# Comparing nanobody variants against a DUF1488 protein

The target is a DUF1488 domain-containing protein from Burkholderiaceae. Its binding site combines a helical surface with a neighbouring strand.

Target sequence: MALSFSNPSRSYDGTRHGVWFWGYDKAREITFFVEDGVLKNFDSALGSDEAEVLASFDRHRNEILKVAMSLYADGPQTLYTLH

Starting nanobody sequence: EVQLVESGGGLVQPGGSLTLSCAASGSISSFILMAWYRQAPGKKRELVAGIGSGGDIQYMDSVKGRFTISRDNAKNSVYLQMNSLRAEDTAVYYCAAWALISPGTLTSYWGQGTLVTVSS

Folding the sequences together gives this model.
Amino acid sequence: MALSFSNPSRSYDGTRHGVWFWGYDKAREITFFVEDGVLKNFDSALGSDEAEVLASFDRHRNEILKVAMSLYADGPQTLYTLH
Amino acid sequence: EVQLVESGGGLVQPGGSLTLSCAASGSISSFILMAWYRQAPGKKRELVAGIGSGGDIQYMDSVKGRFTISRDNAKNSVYLQMNSLRAEDTAVYYCAAWALISPGTLTSYWGQGTLVTVSS
């Protein structure tokens, strides 16, 4: 599996209610969006505040990345939403 | 709608074995990933094992060699054979499945969980 998550950047999106994060397949950027609903499956006490959502993402980052790596397929798709 | 129903949890002594089963019902006939997660009290939920529609398998390090995941695509079911159980395996085990419902969107489905207790 060639997908790399060495860049720990993530970005909250209050309009879409989730967190953007990025992986790289060599030079190819793969964009992921994880919805708050998915985070609530890992953290049932999650509120909707930006700081709480980002903290939840950070606490469960490794598990979220494992899902992203398991679902990523080499192909034309460069944007994945985890719903 | 889609429902995931876990079964097979229970109380078992250290060194014992259990088989967990999860059946998916509803309108979706194919999942690209089926997986088992677990959550012990006071701990984060973690991936135990996953199996893709192409047969690719992933395990967390602490269960390799002891747990075996398998799936039956005809029954939309996933199984977890747990051998050589230890106290630290005590948790609620959750079945999860992921399907492409629309282009670029992977939708997750989760069961309610089944309790596994490893204690004498």
């Amino acid at each position: 599996m060639a997908l790399s998550f060495s860049n720990p950047s993530r970005s909250y999106d209050g309009t879409r209610h989730g967190v953007w994060f990025w992986g790289y397949d060599k030079a190819r950027e793969i964009t992921f969006f994880v919805e708050d609903g998915v985070l609530k499956n890992f953290d049932s006490a999650l509120g909707s505040d930006e700081a709480e959502v980002l903290a939840s993402f950070d606490r469960h980052r490794n598990e979220i990345l494992k899902v992203a790596m398991s679902l990523y397929a080499d192909g034309p798709q460069t944007l994945y939403t985890l719903h | 709608e889609v429902q995931l129903v876990e079964s097979g949890g229970g109380l078992v002594q250290p060194g014992g074995s259990l088989t967990l089963s999860c059946a998916a019902s509803g309108s979706i006939s194919s999942f690209i990933l089926m997986a088992w997660y677990r959550q012990a009290p006071g701990k984060k939920r973690e991936l135990v094992a996953g199996i893709g529609s192409g047969g690719d398998i992933q395990y967390m390090d602490s269960v390799k060699g002891r747990f075996t995941i398998s799936r039956d695509n005809a029954k939309n079911s996933v199984y977890l054979q747990m051998n050589s159980l230890r106290a630290e395996d005590t948790a609620v085990y959750y079945c999860a499945a992921w399907a492409l419902i629309s282009p670029g969107t992977l939708t997750s489905y989760w069961g309610q969980g089944t309790l596994v207790t490893v204690s004498s």

The target's helices contribute residues including N41, F42, E63, V67, S70 and L71, and its strand runs from L79 to H83. The nanobody's CDR3 loop pairs with that strand, while its framework rests against the helices. Numbering is sequential along each chain and follows no antibody scheme.

Every structure and binding effect described here is computed, not measured. Each variant is made from and compared with the reference, the best design so far. Mutations are always in the binder.

## W98M

In CDR3, W98 packs against target V67, L71 and L82. Would you keep the W98M variant or drop it?

Result: Drop it; predicted binding suffers greatly. No reliable pose emerges. Methionine probably cannot fill this hydrophobic patch as the broad tryptophan ring does.

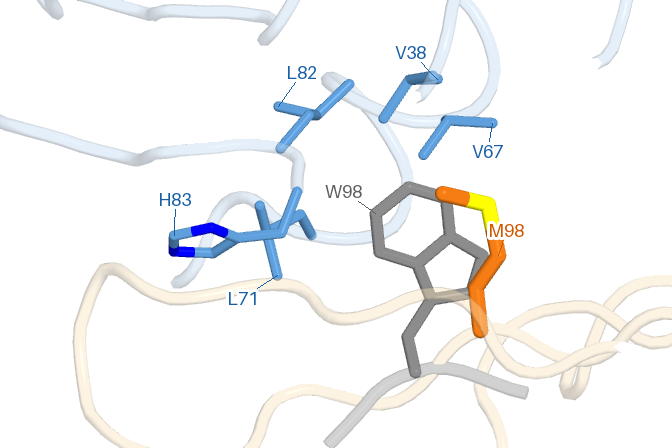
W98M beside target V38, V67, L71, L82 and H83, with the old side chain gray, the new one orange and target residues blue. In every panel, a dashed line is a polar contact in that particular model; some don't hold up in repeat predictions, and the text doesn't count them.

## G104W

G104 in CDR3 shares a backbone hydrogen bond with target T81. Does G104W make the binder–target association less stable?

Result: Yes, the modelled association becomes less stable. The binder cannot be placed with confidence. The loop may need glycine's flexibility or small size.

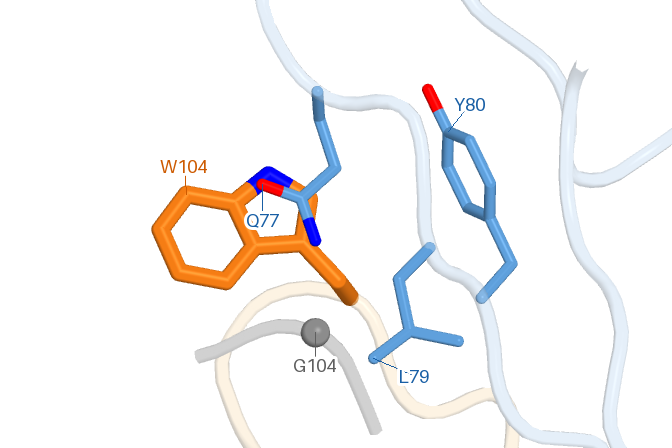
G104W with target Q77, L79 and Y80.

## L33Y

L33 in CDR1 only grazes target S70 and L71. What is your call on L33Y: keep, cut, or indifferent?

Result: Indifferent; predicted binding is flat, so the reference stays. Tyrosine packs against target V67 and S70, while binder L47 loses its backbone hydrogen bond to target E63. The gain and loss may cancel.

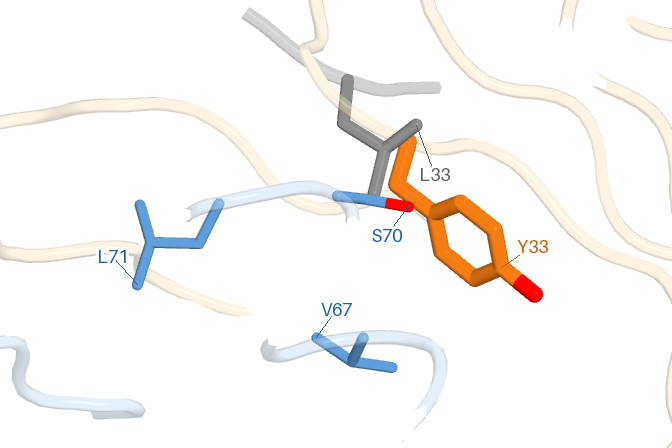
L33Y with target V67, S70 and L71.

## W98Q

W98Q puts a polar amide where the CDR3 tryptophan covers target V67, L71 and L82. Is it likely to make the binder stickier?

Result: No, it is predicted to be far less sticky. The pose is uncertain, but glutamine is presumably too small and polar for this greasy surface.

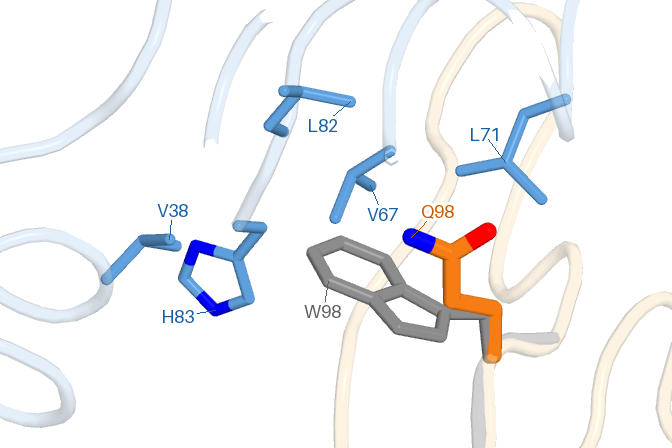
W98Q laid onto the reference's pose, with target V38, V67, L71, L82 and H83.

## L33F

L33F places a phenyl ring where the CDR1 leucine brushes target S70 and L71. Would you keep this variant or drop it?

Result: Either way; computed binding hardly shifts, and leucine stays. Phenylalanine rests on target S70, a small polar residue that probably offers the ring little.

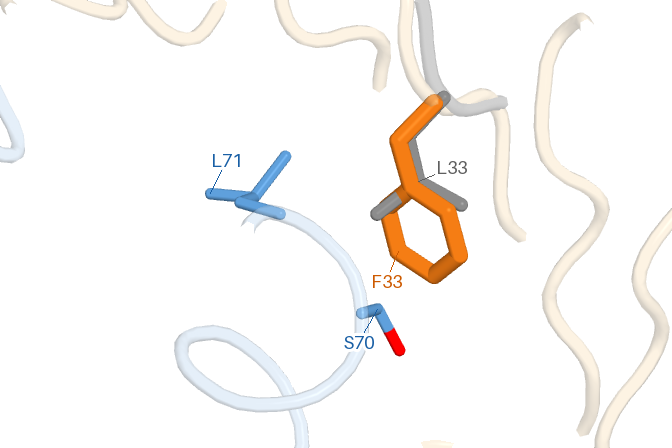
L33F with target S70 and L71.

## G104H

G104H adds an imidazole ring to the CDR3 residue whose backbone bonds to target T81. Does it make the association less stable?

Result: Yes, the predicted association becomes far less stable. With no dependable pose, contacts cannot explain the drop, though a side chain might disturb the loop's shape.

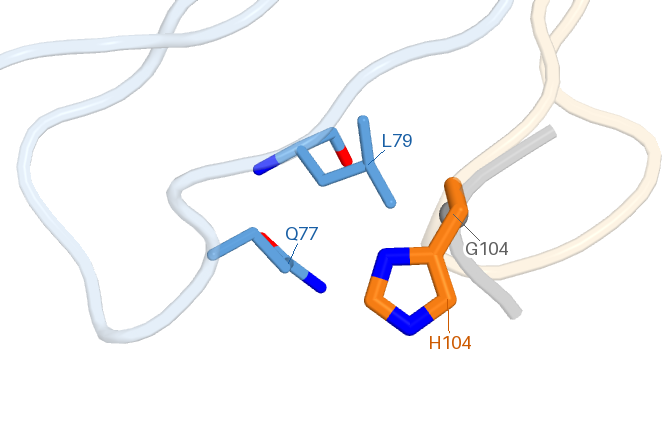
G104H with target Q77 and L79.

## T107Q

T107 in CDR3 lies against target H83. Is T107Q a keep, a cut, or indifferent?

Result: Keep; predicted binding improves greatly, and this variant becomes the reference. Glutamine still packs against target H83 and adds a hydrogen bond to its backbone. Binder K44 also gains one to the backbone of target R59. The longer side chain probably reaches a partner that threonine cannot, securing the strand's end.

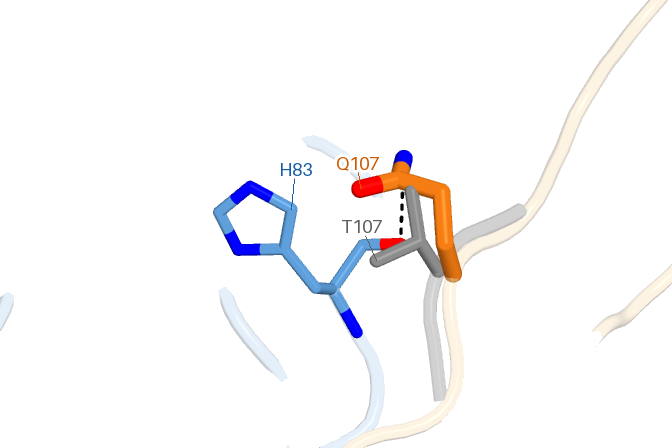
T107Q with target H83.

## Q58W

Q58 in CDR2 hydrogen-bonds to target S70. Is Q58W likely to make the binder stickier?

Result: No, it is expected to be less sticky. Tryptophan touches target S70 without the hydrogen bond. Binder L47 gains contact with target K66, while binder W110 loses target F42. Added bulk seems a poor trade for the polar link.

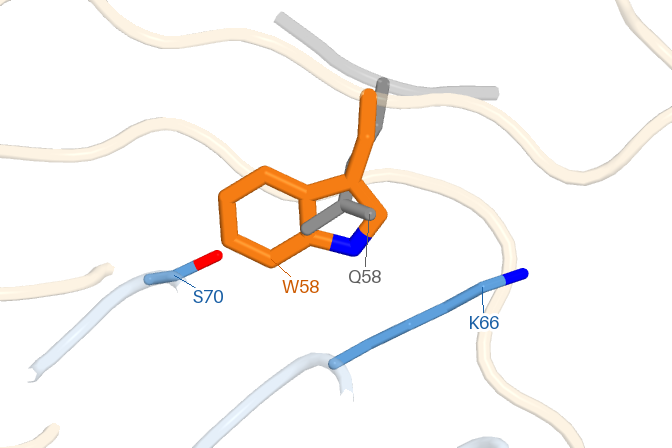
Q58W with target K66 and S70.

## G104D

G104D brings a negative charge to the CDR3 position that pairs with the backbone of target T81. Would you keep it or drop it?

Result: Drop it; modelled binding suffers. The backbone bond survives and binder L100 reaches target L71, but binder I32 and W98 lose that residue, and binder K44 loses its bond to target R59. Aspartate may shift how the loop sits.

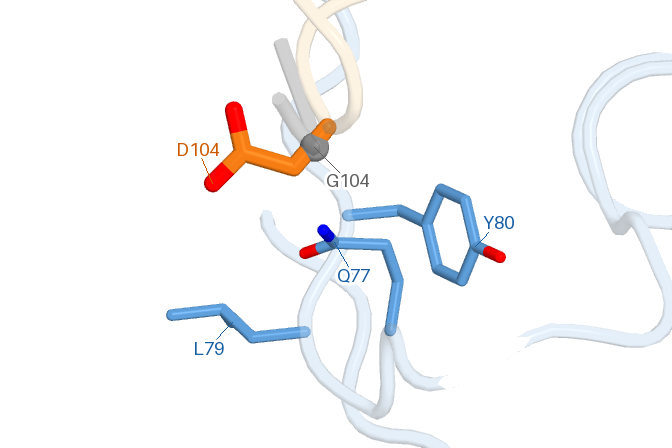
G104D with target Q77, L79 and Y80.

## L106F

L106 in CDR3 packs against target L71 and L82, and its backbone pairs with target T81 and H83. Does L106F make the association less stable?

Result: No, the computed association becomes far more stable, and L106F joins T107Q in the reference. Phenylalanine keeps the backbone pairing and touches target L71 and Y80. Binder L33 takes over from I32 against target L71, binder T105 meets target T81, and binder W98 loses target V38 and L82. The larger ring probably fills the space between helix and strand better.

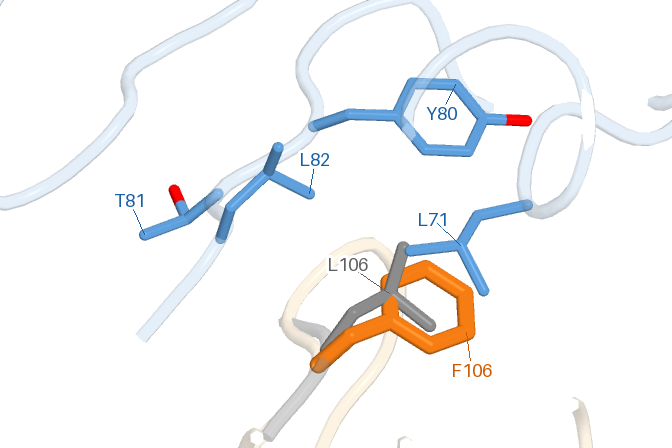
L106F with target L71, Y80, T81 and L82.

## G104S

G104S gives a small polar side chain to the CDR3 residue bonded to the backbone of target T81. What is your call: keep, cut, or indifferent?

Result: Cut; predicted binding worsens. The bond remains, binder I32 gains target L71, and binder F106 gains target L82, so the contacts don't explain the decline. The loop may favor a backbone conformation that comes most easily to glycine.

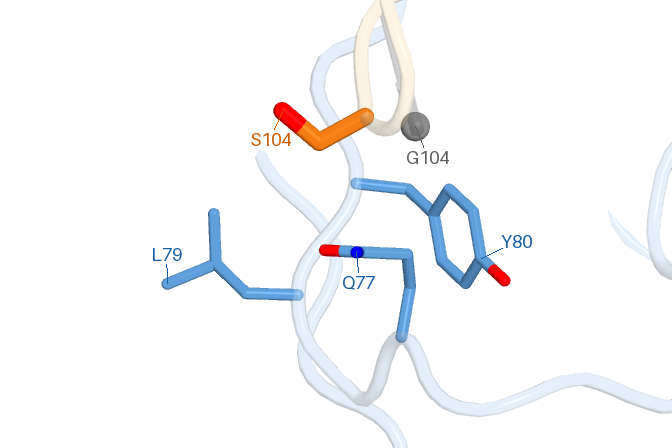
G104S with target Q77, L79 and Y80.

## S108Y

S108 in CDR3 bonds to the backbone of target H83 through both its own backbone and its hydroxyl. Is S108Y likely to make the binder stickier?

Result: No, it is predicted to be far less sticky. Tyrosine keeps the backbone pairing and both touches and hydrogen-bonds to target N41, but serine's side-chain bond is gone. Hydrophobic packing rearranges, and binder L47 and Q58 lose their bonds to target E63 and S70, respectively. The ring may nudge the binder out of position.

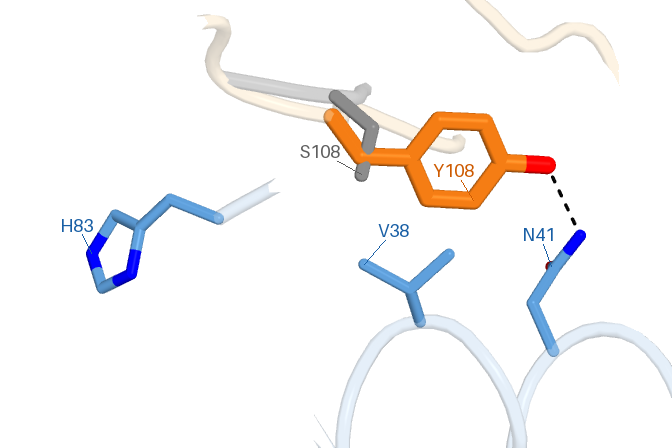
S108Y with target V38, N41 and H83.

## F106V

F106 in CDR3 sits against target L71 and Y80, with backbone bonds to target T81 and H83. Would you keep the F106V variant or drop it?

Result: Drop it; computed binding suffers badly. Valine keeps the backbone bonds and touches target L71 and L82, but misses Y80. Among other shifts, binder K44 and L47 lose their bonds to target R59 and E63. Valine is probably too short to bridge helix and strand as phenylalanine does.

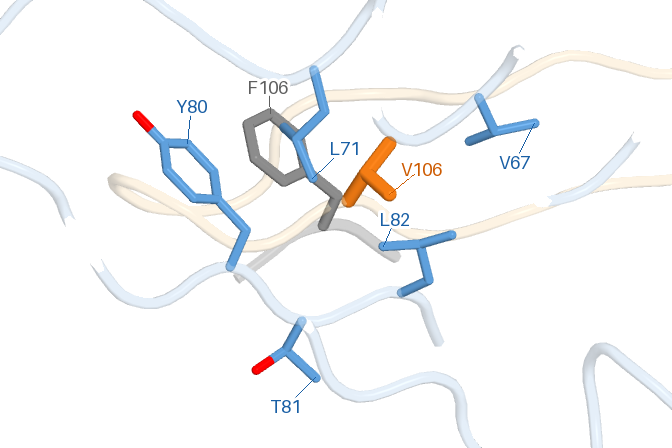
F106V with target V67, L71, Y80, T81 and L82.

## G104Y

G104Y sets a phenol ring where the CDR3 glycine pairs with target T81. Does it make the association less stable?

Result: Yes, the modelled association becomes less stable. The pairing holds, and binder I32 and F106 gain target L71 and L82, respectively, but binder T105 loses target T81. The cost may again lie in the loop's conformation.

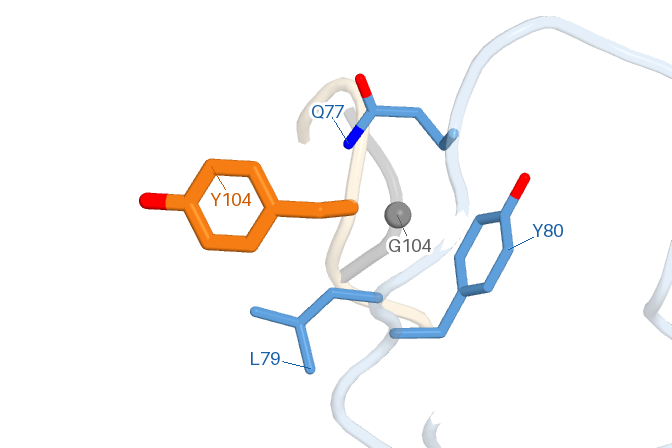
G104Y with target Q77, L79 and Y80.

## S108I

S108I replaces the CDR3 serine whose backbone and hydroxyl both bond to target H83. Is it a keep, a cut, or indifferent?

Result: Cut; predicted binding worsens. Isoleucine retains only the backbone bond. Binder R45 and K44 lose their bonds to target N41 and R59, and the lysine now sits near that arginine's like charge. As with tyrosine, losing the small, well-placed hydroxyl is a likely cause.

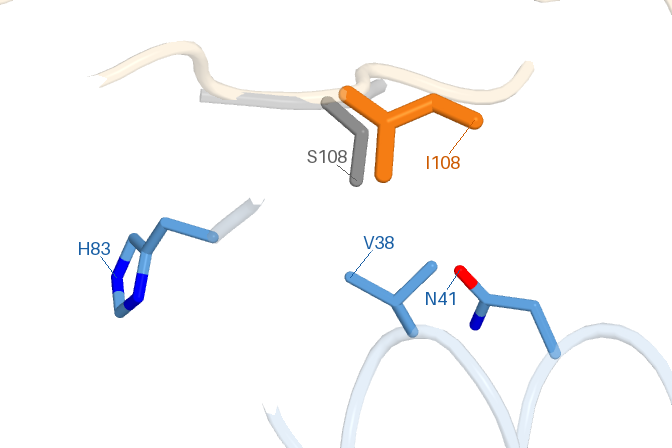
S108I with target V38, N41 and H83.

## L33N

In the current reference, L33 of CDR1 packs against target S70 and L71. Is L33N likely to make the binder stickier?

Result: No, it is expected to be less sticky. Asparagine hydrogen-bonds to the side chain and backbone of target S70 but leaves L71. Binder Q58 loses its own bond to that serine, although binder I32 and W98 gain packing. The new bonds may not repay burying a polar group where hydrophobic ones are tolerated.

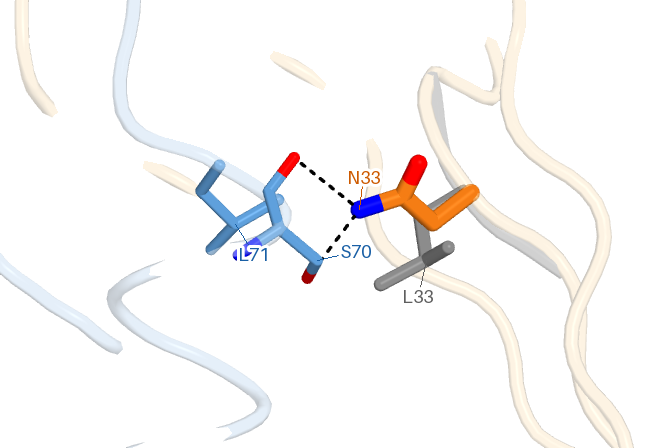
L33N with target S70 and L71.

## What this target wants from a binder

The best design carries T107Q and L106F. It is predicted to bind far better than the start, with a confidently modelled interface.

Final sequence: EVQLVESGGGLVQPGGSLTLSCAASGSISSFILMAWYRQAPGKKRELVAGIGSGGDIQYMDSVKGRFTISRDNAKNSVYLQMNSLRAEDTAVYYCAAWALISPGTFQSYWGQGTLVTVSS

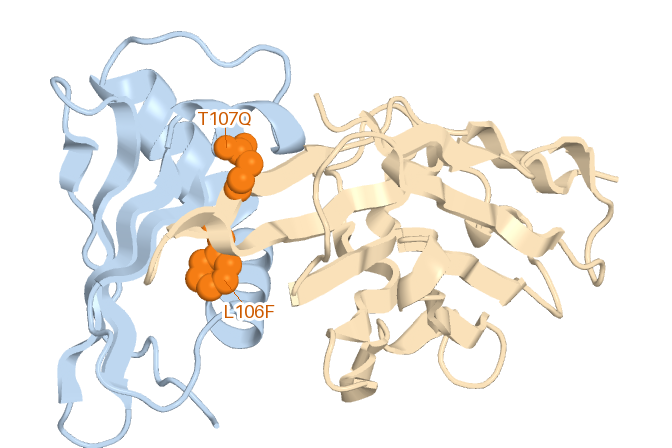
The final complex, with the target pale blue, the binder pale orange and the side chains introduced by L106F and T107Q as orange spheres.

The predictions favor a CDR3 that pairs its backbone with target T81 and H83 while covering the adjacent hydrophobic patch with large aromatic rings: W98 against target V67 and L71, and F106 against target L71 and Y80. Around target H83, they favor polar binder side chains of suitable length, glutamine at 107 and serine at 108. At binder position 104, glycine outranks every replacement tried, even serine.

Outside CDR3, they favor keeping binder Q58 bonded to target S70 and a hydrophobic residue at binder position 33, where aromatic rings bring no clear gain. The framework contacts with the target's helices are not tested by mutation.

The predictions argue against shrinking binder residues 98 or 106, adding a side chain at 104, or trading the hydrogen bonds at 58 and 108 for bulk. Extra contacts alone do not guarantee better predicted binding.